Interviewer: What surface of the target does this binder cover?

Designer: A mostly helical face of ParE, the toxin of a ParDE toxin-antitoxin system from Weeksellaceae. It includes two helices and the loop between them. The binder is a nanobody, and every outcome here is a prediction drawn from computed structures, with nothing measured.

Interviewer: The target sequence is: MFEIIWENQASEEFLEILEYWNNHNGSNSYSRKLFVEIKEAEELLEKNPEAGSETNFKKVKRLIILDNFSLFYTVSKKENYIYILSIWDNRRNPNLLNFK

The starting nanobody is: QVQLQESGGGLVQAGGSLRLSCAVSGSTSDIFVIGWYRQAPGKQREFVASIYEFDYLVYRDSVKGRFTISRDNAKNTVYLQMNSLKPEDTAVYYCNAETYKKKRGRSFQSYWGQGTQVTVSS

Here is the predicted structure of the unmutated complex.
């Protein structure tokens, strides 16, 4: 099974999403749904690193989360790692998407 | 089952500090977030701060820079350090923990303490 490694950009993006929803709600109800879906996506990728779709970025794959978010990742078969590069809200301007 | 016990509330003058504690016991392995919420009379309960797995710390905008959430895993205790307190911070503060079990149907459970009163006088 592959090990999931979160790059700093992805971790920061995840934190920003959690902060936004918690500040606009009196509960964790929206943020918990995203958190759970992310954990389940990690489990899927650990067992099947090729589950995501190809992208225009070299060696980068994409998995759709909650219809509105993309989880961008890359696979290192040599290390048995999956690097999570970004969580992206698909409603944002796609020209702003970059890694590092 | 998870049990939460808050302590550290009290009366303090504006500009002062308090440290709230939430002692966590029971079946803690499935907890993915512990946090603080507050409720003033006649108002809806509002988020204050949370600590997620892997030490993601999330704050309400109005308390950023004044409040700090932290945990001591050896004591199974989560803290809320409240500095530069304002009368608007007066509320009952509740500790909350959320668990997630992946088994059939994915189940969440939410646990709440009884609350501790914080009163900030001008």
């Amino acid at each position: 099974m592959f090990e999931i490694i979160w790059e700093n950009q992805a971790s920061e993006e995840f934190l920003e999403i959690l902060e936004y929803w918690n500040n606009h709600n009196g509960s964790n109800s929206y943020s918990r749904k995203l958190f759970v879906e992310i954990k389940e996506a990690e489990e899927l990728l650990e067992k099947n690193p090729e589950a995501g779709s190809e992208t225009n970025f070299k060696k980068v794959k994409r998995l759709i989360i909650l219809d509105n978010f993309s989880l961008f990742y890359t696979v290192s078969k040599k290390e048995n790692y999956i690097y999570i590069l970004s969580i992206w809200d698909n409603r944002r301007n796609p020209n702003l998407l970059n890694f590092k | 089952q998870v049990q939460l016990q808050e302590s550290g509330g009290g009366l303090v003058q504006a500009g002062g500090s308090l440290r709230l504690s939430c002692a966590v016991s029971g079946s803690t392995s499935d907890i993915f977030v512990i946090g603080w919420y507050r409720q003033a009379p006649g108002k809806q309960r509002e988020f204050v701060a949370s600590i997620y797995e892997f030490d993601y710390l999330v704050y309400r905008d109005s308390v950023k820079g004044r409040f700090t959430i932290s945990r001591d895993n050896a004591k199974n205790t989560v803290y809320l350090q409240m500095n530069s307190l304002k009368p608007e911070d007066t509320a009952v503060y509740y500790c909350n923990a959320e668990t997630y079990k992946k088994k059939r149907g994915r189940s969440f459970q939410s646990y709440w303490g009884q609350g501790t009163q914080v009163t900030v006088s001008s």

Numbering runs sequentially along each chain, without an antibody scheme. How do the two meet?

Designer: CDR2 lies against the target's Leu15, Leu18 and Phe35, the framework meets the loop around its Asn28, and CDR3 runs from its Arg32 to Glu43. This design is the first baseline, and all substitutions are in the binder.

Interviewer: Briefly describe the predicted binding consequence of Tyr52Asn/Val58Asp/Glu98Tyr.

Designer: Decline. The mutant has no reliable pose. It gives up a ring and a valine that touched target Leu18, plus a salt bridge to target Arg32, and any of these could matter.

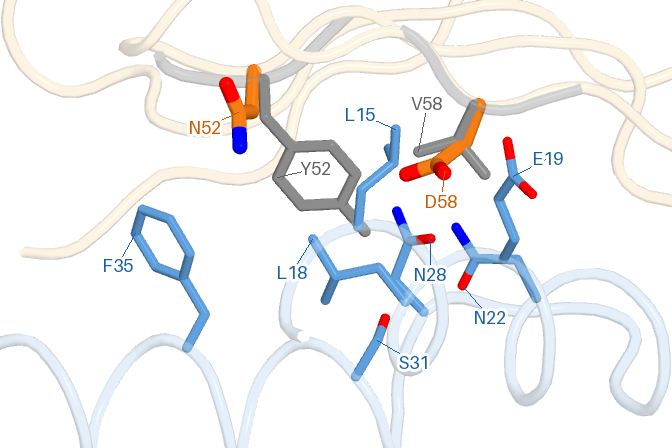
Val58Asp and Tyr52Asn laid onto the baseline pose near target Leu18 and Asn22, with old side chains gray, new ones orange and target residues blue. These views use one predicted model apiece and draw its polar contacts as dashes; the text follows the consensus of the predictions, so the two can differ.

Interviewer: How does predicted binding shift, if at all, with Tyr52Phe/Phe108Ile/Ser110Glu?

Designer: Upward, making this the baseline. Tyr52 hydrogen-bonded to target Asn22 and Ser31. Without the hydroxyl, and in a shifted pose, Phe52 rests against target Asn28, Ser31, Arg32 and Phe35. In CDR3, Ile108 keeps target Val36 but loses Arg32, while Glu110 makes no lasting contact. The credit can't be divided.

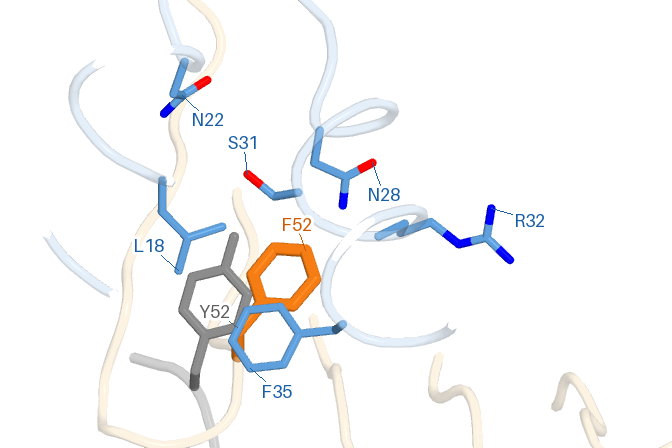
Tyr52Phe beside target Leu18, Ser31 and Phe35.

Interviewer: Is Phe52Ile/Val58Gly/Tyr100Phe predicted to be favourable or unfavourable?

Designer: Strongly unfavourable, with no dependable pose. It removes the ring at 52, the side chain at 58 and the hydroxyl of CDR3's Tyr100, which hydrogen-bonded to target Glu43.

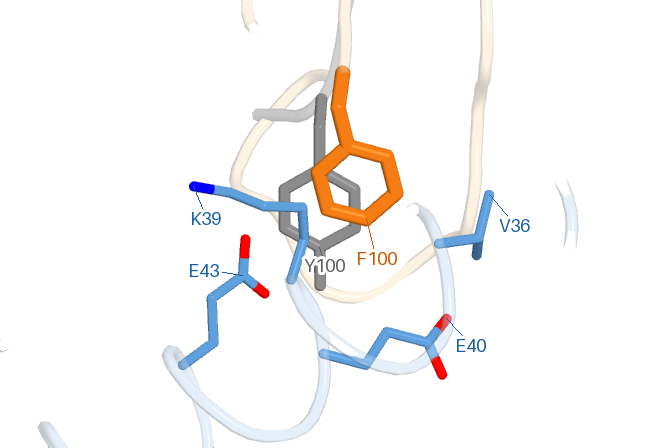
Tyr100Phe near target Lys39, Glu40 and Glu43.

Interviewer: What is the expected consequence of Phe52Thr/Val58Leu/Tyr100Asp?

Designer: A large decline, with the pose unresolved. Threonine probably covers less of target Phe35, leucine adds bulk near target Asn28, and Asp100 would bring negative charge toward target Glu40 and Glu43.

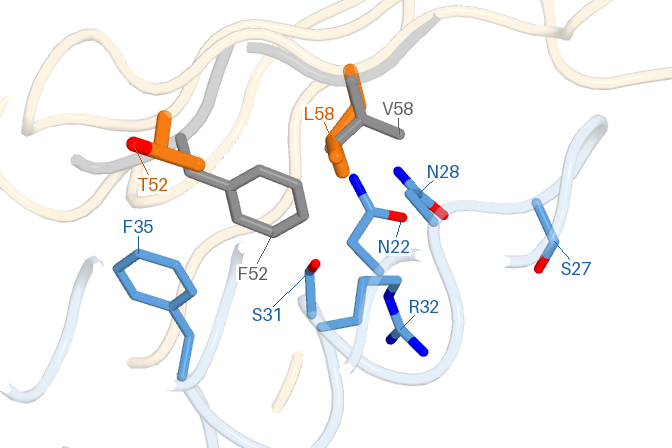
Val58Leu and Phe52Thr laid onto the baseline pose near target Asn28 and Phe35.

Interviewer: Does modelled binding shift with Phe54Tyr?

Designer: Not appreciably, so the baseline stays. This CDR2 ring touched target Phe14 and Phe35, and as tyrosine it keeps only Phe35. The hydroxyl seems tolerated but unhelpful.

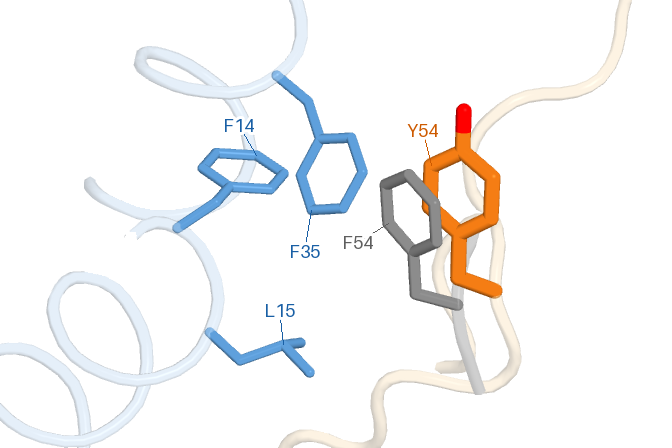
Phe54Tyr beside target Phe14 and Phe35.

Interviewer: Do the predictions favour Ser50Tyr?

Designer: No, it is strongly unfavourable. CDR2's Ser50 hydrogen-bonded to target Asn28, and the mutant can't be placed reliably. A ring probably doesn't fit so close to the target's loop.

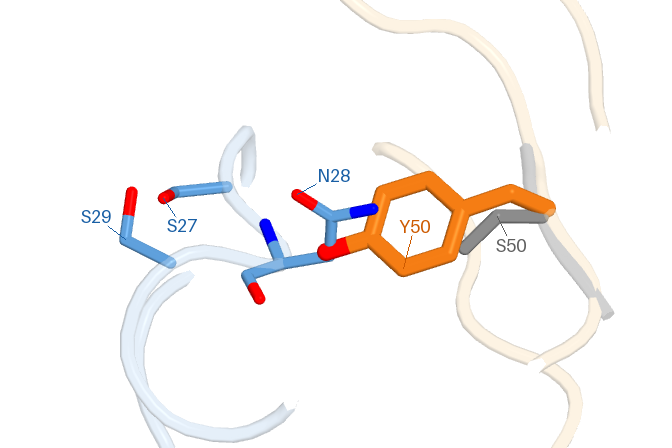
Ser50Tyr laid onto the baseline pose near target Ser27 and Asn28.

Interviewer: Describe the computed consequence of Glu53Ile/Phe54Tyr/Tyr56Ser.

Designer: Decline. Ile53 touches target Leu18 and Phe35 but forfeits the salt bridge to target Lys39. Ser56 keeps a hydrogen bond to target Asn22 but loses the ring's packing against Leu15, Leu18 and Phe35. Tyr54, which moves to target Leu15, was neutral alone, so I suspect the other two.

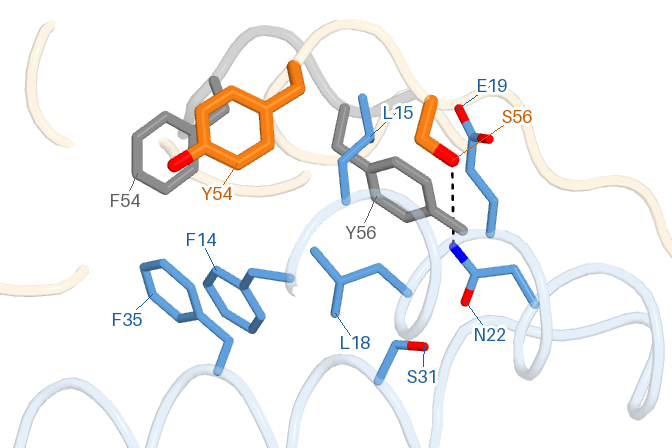
Tyr56Ser and Phe54Tyr near target Leu15, Leu18 and Phe35.

Interviewer: Which way, if any, does predicted binding move with Val33Tyr/Tyr56His/Glu98Val?

Designer: Sharply downward, leaving no trustworthy pose. CDR1's Val33 only grazed target Asn28, and tyrosine may crowd it. His56 offers target Leu15 and Leu18 a smaller, more polar ring, and Val98 cannot pair with target Arg32.

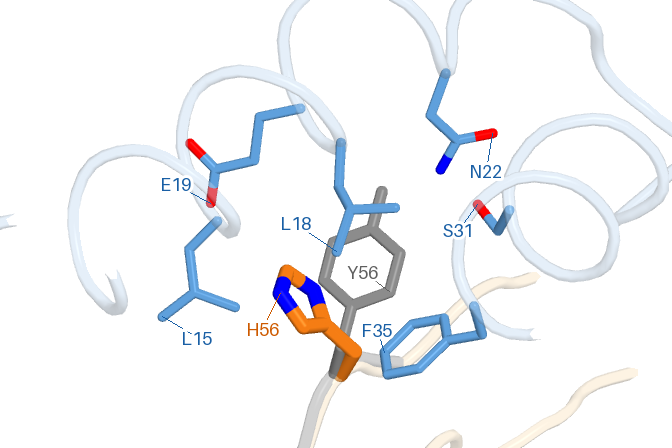
Tyr56His laid onto the baseline pose near target Leu15, Leu18 and Asn22.

Interviewer: Is Phe52Pro/Tyr56Phe/Ile108Ala expected to be favourable?

Designer: Strongly unfavourable, and its placement is uncertain. Proline removes the ring at 52 and constrains the backbone. Phe56 lacks the hydroxyl that bonded to target Asn22 and the Leu18 backbone, and Ala108 has less reach toward target Val36.

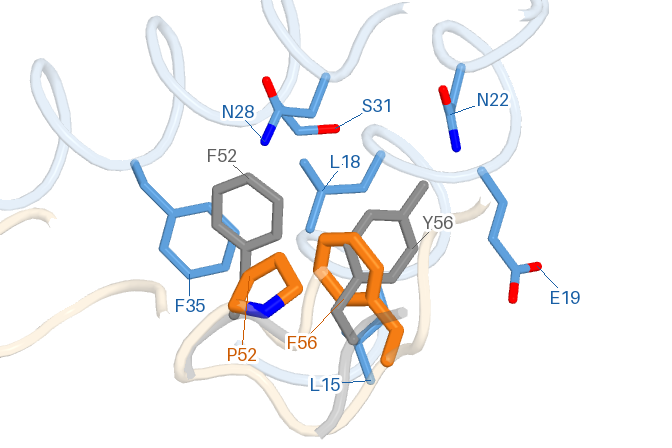
Tyr56Phe and Phe52Pro laid onto the baseline pose near target Leu18 and Phe35.

Interviewer: What consequence is predicted for Val58Asn/Glu98Ser/Arg106Gly?

Designer: Improvement, and this becomes the baseline. The pose shifts, taking position 58 from target Asn28 to Leu18 and Glu19, with a hydrogen bond to Asn22. Ser98 hydrogen-bonds to target Arg32 in place of the salt bridge, and binder Glu110 now pairs with that arginine. Position 106 has no stable contact before or after. No substitution is isolated.

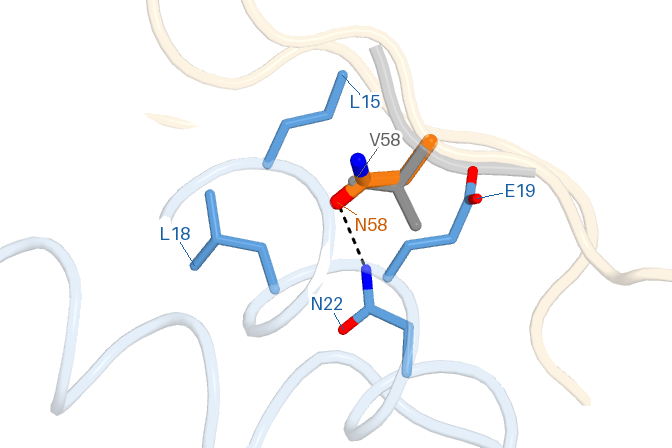
Val58Asn near target Leu18, Glu19 and Asn22, with the old binder laid onto the new pose.

Interviewer: How does computed binding respond to Phe52Leu?

Designer: It shifts far downward. Phe52 sat against target Leu18, Ser31 and Phe35, and leucine yields no convincing pose. Since leucine is also hydrophobic, I infer that the site needs a broad, flat ring.

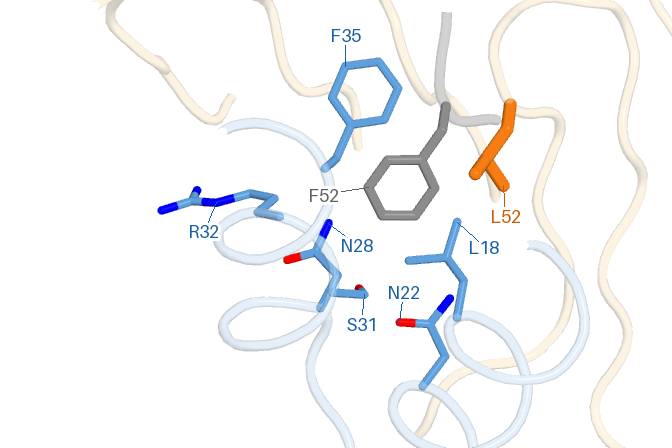
Phe52Leu near target Leu18, Ser31 and Phe35.

Interviewer: State whether Ser50Gln is predicted to be favourable.

Designer: Strongly unfavourable. Serine only brushed target Asn22 and Asn28. Glutamine gains a hydrogen bond to Asn28, but the framework's Phe47 loses its packing and backbone bond with target Gly26. As with tyrosine, the extra bulk probably disturbs the fit against the loop.

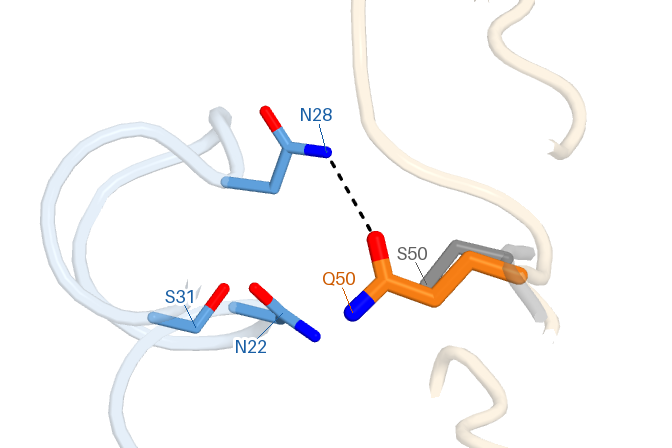
Ser50Gln beside target Asn22 and Asn28.

Interviewer: Give the modelled consequence of Ile34Val/Asn58Ala/Glu110Lys.

Designer: A large decline, without a credible pose. CDR1's Ile34 had no regular target contact. Ala58 offers less to target Leu18 and Glu19, and Lys110 replaces the salt bridge to target Arg32 with likely repulsion.

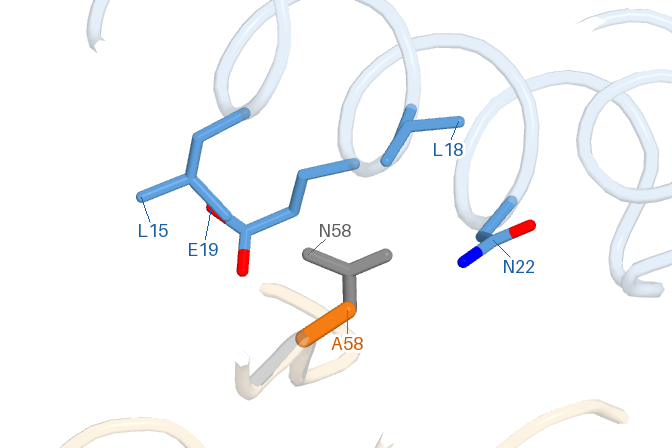
Asn58Ala laid onto the baseline pose near target Leu18, Glu19 and Asn22.

Interviewer: Does predicted binding shift with Asn58Val?

Designer: Far upward, and this is the new baseline. The restored valine trades the hydrogen bond to target Asn22 for packing against it, while keeping Leu18 and Glu19. Binder Ser50 also regains its bond to target Asn28. A compact nonpolar group seems to suit this spot, suggesting that the mutant which introduced Asn58 gained despite it.

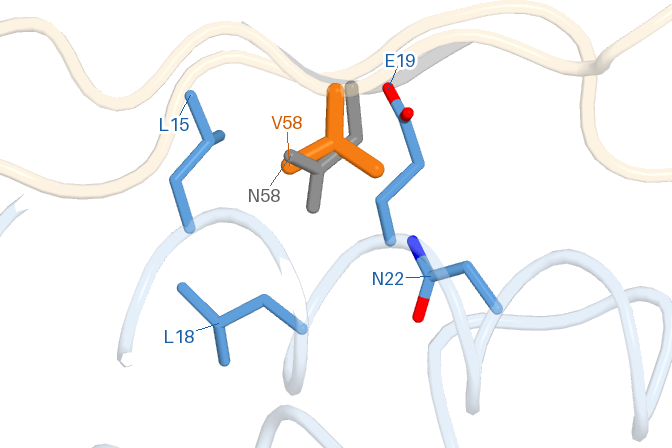
Asn58Val beside target Leu18, Glu19 and Asn22.

Interviewer: Is Phe52Asp/Val58Asn/Ser98Trp favourable or unfavourable in the predictions?

Designer: Strongly unfavourable, with no settled pose. Asp52 would put a charge against target Leu18 and Phe35, Asn58 undoes the preceding gain, and Trp98 puts a large ring where serine bonded to target Arg32.

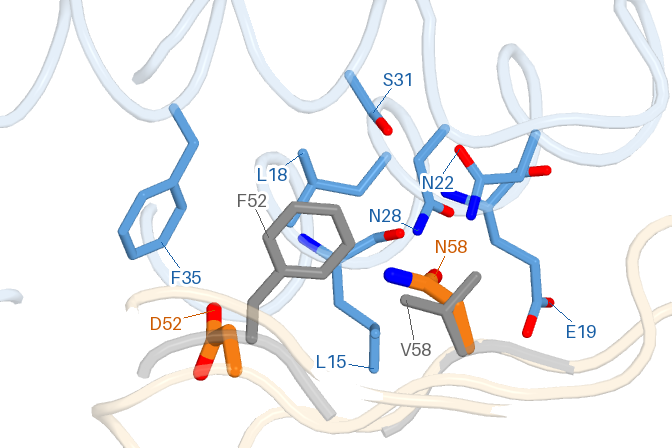
Phe52Asp and Val58Asn laid onto the baseline pose near target Leu18, Asn22 and Phe35.

Interviewer: What binding consequence is expected from Leu57Pro?

Designer: Essentially none, so the baseline stands. Both residues only skim target Leu15 and Glu19, so this CDR2 side chain probably contributes little.

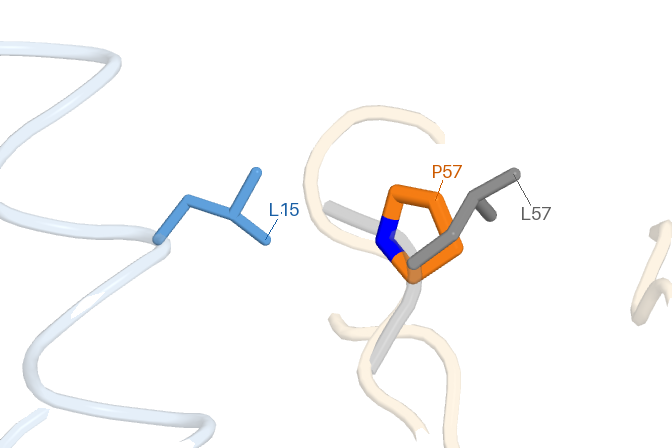
Leu57Pro near target Leu15.

Interviewer: Can you tell me how modelled binding shifts with Tyr56Asp?

Designer: Steeply downward. Tyrosine covered target Ser11, Phe14, Leu15 and Leu18, whereas aspartate scarcely reaches Phe14. A short, charged side chain presumably leaves this largely hydrophobic patch uncovered.

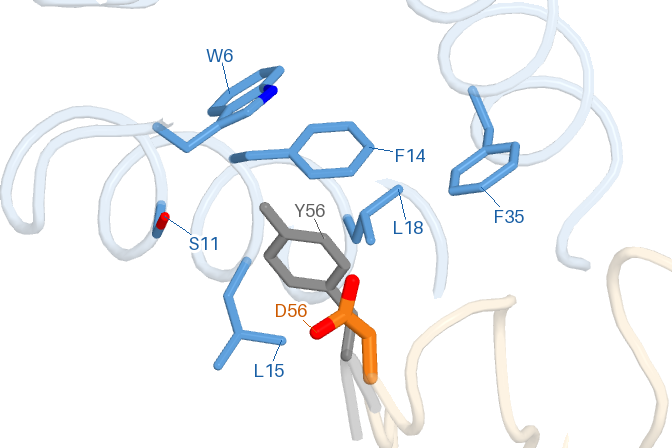
Tyr56Asp beside target Ser11, Phe14, Leu15 and Leu18.

Interviewer: Is Val33Leu/Ile34Val/Gln109Glu predicted to help or hurt?

Designer: Neither; it looks neutral and isn't kept. Leu33 retains target Arg32 and adds Asn28, while positions 34 and 109 form no persistent target contact. The contacts don't explain why the extra packing brings no gain.

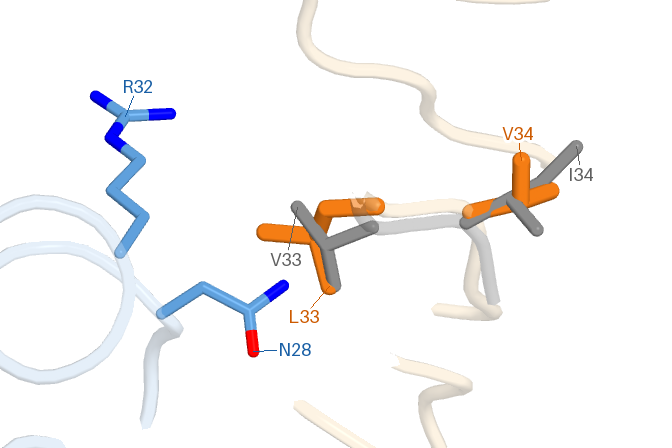
Val33Leu and Ile34Val with target Asn28 and Arg32.

Interviewer: Describe the predicted consequence of Glu110Tyr.

Designer: Decline. Tyrosine lies against target Arg32, but the salt bridge is gone. Binder Tyr37 rearranges its contacts, and binder Phe47 loses its backbone bond to target Gly26. In this pose, the arginine appears to prefer an acidic partner.

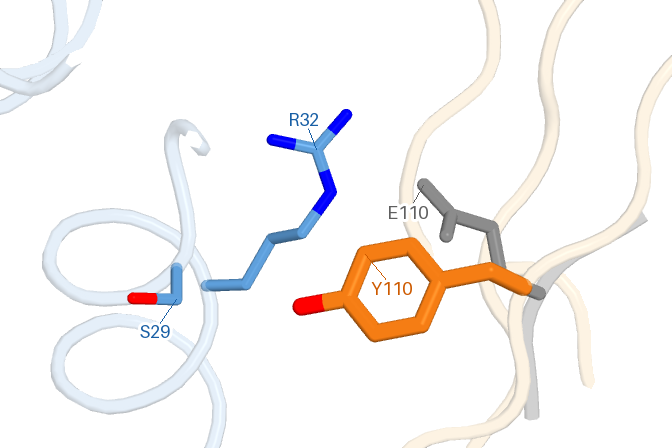
Glu110Tyr near target Ser29 and Arg32.

Interviewer: Which design comes out best overall?

Designer: The baseline reached with Asn58Val. Relative to the start it carries Tyr52Phe/Glu98Ser/Arg106Gly/Phe108Ile/Ser110Glu, and it is predicted to bind far better, with a confidently modelled interface.

Its sequence is: QVQLQESGGGLVQAGGSLRLSCAVSGSTSDIFVIGWYRQAPGKQREFVASIFEFDYLVYRDSVKGRFTISRDNAKNTVYLQMNSLKPEDTAVYYCNASTYKKKRGGSIQEYWGQGTQVTVSS

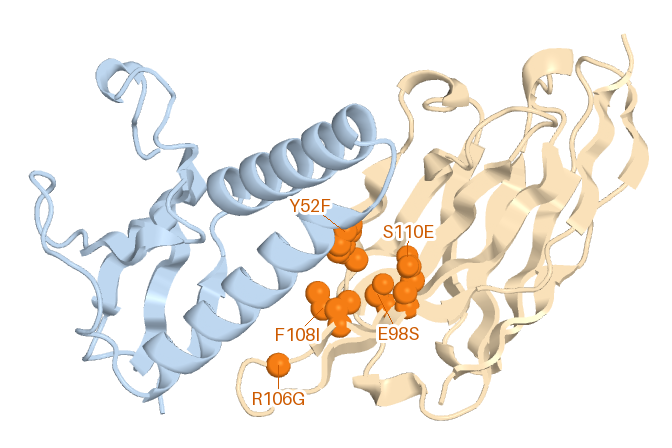
The final complex, with the target pale blue, the binder pale orange and side chains that differ from the start as orange spheres.

Interviewer: What does this target want from a binder?

Designer: The predictions favour a hydrophobic CDR2 core: phenylalanine at 52 against target Leu18 and Phe35, tyrosine at 56 over target Phe14 and Leu15, and valine at 58 between target Leu18 and Asn22. They favour a small serine at 50, beside the framework's contacts with the target loop, and glutamate at 110 facing target Arg32.

The final model also has binder Ser98 and Ile108 at that arginine, Glu53 paired with target Lys39, and Tyr100 and Lys102 on the target's acidic patch at Glu40 and Glu43, though none was tested alone. Positions 54 and 57 tolerate the substitutions tried. Avoid losing the rings at 52 or 56, enlarging 50, making 58 polar or removing the negative charge at 110.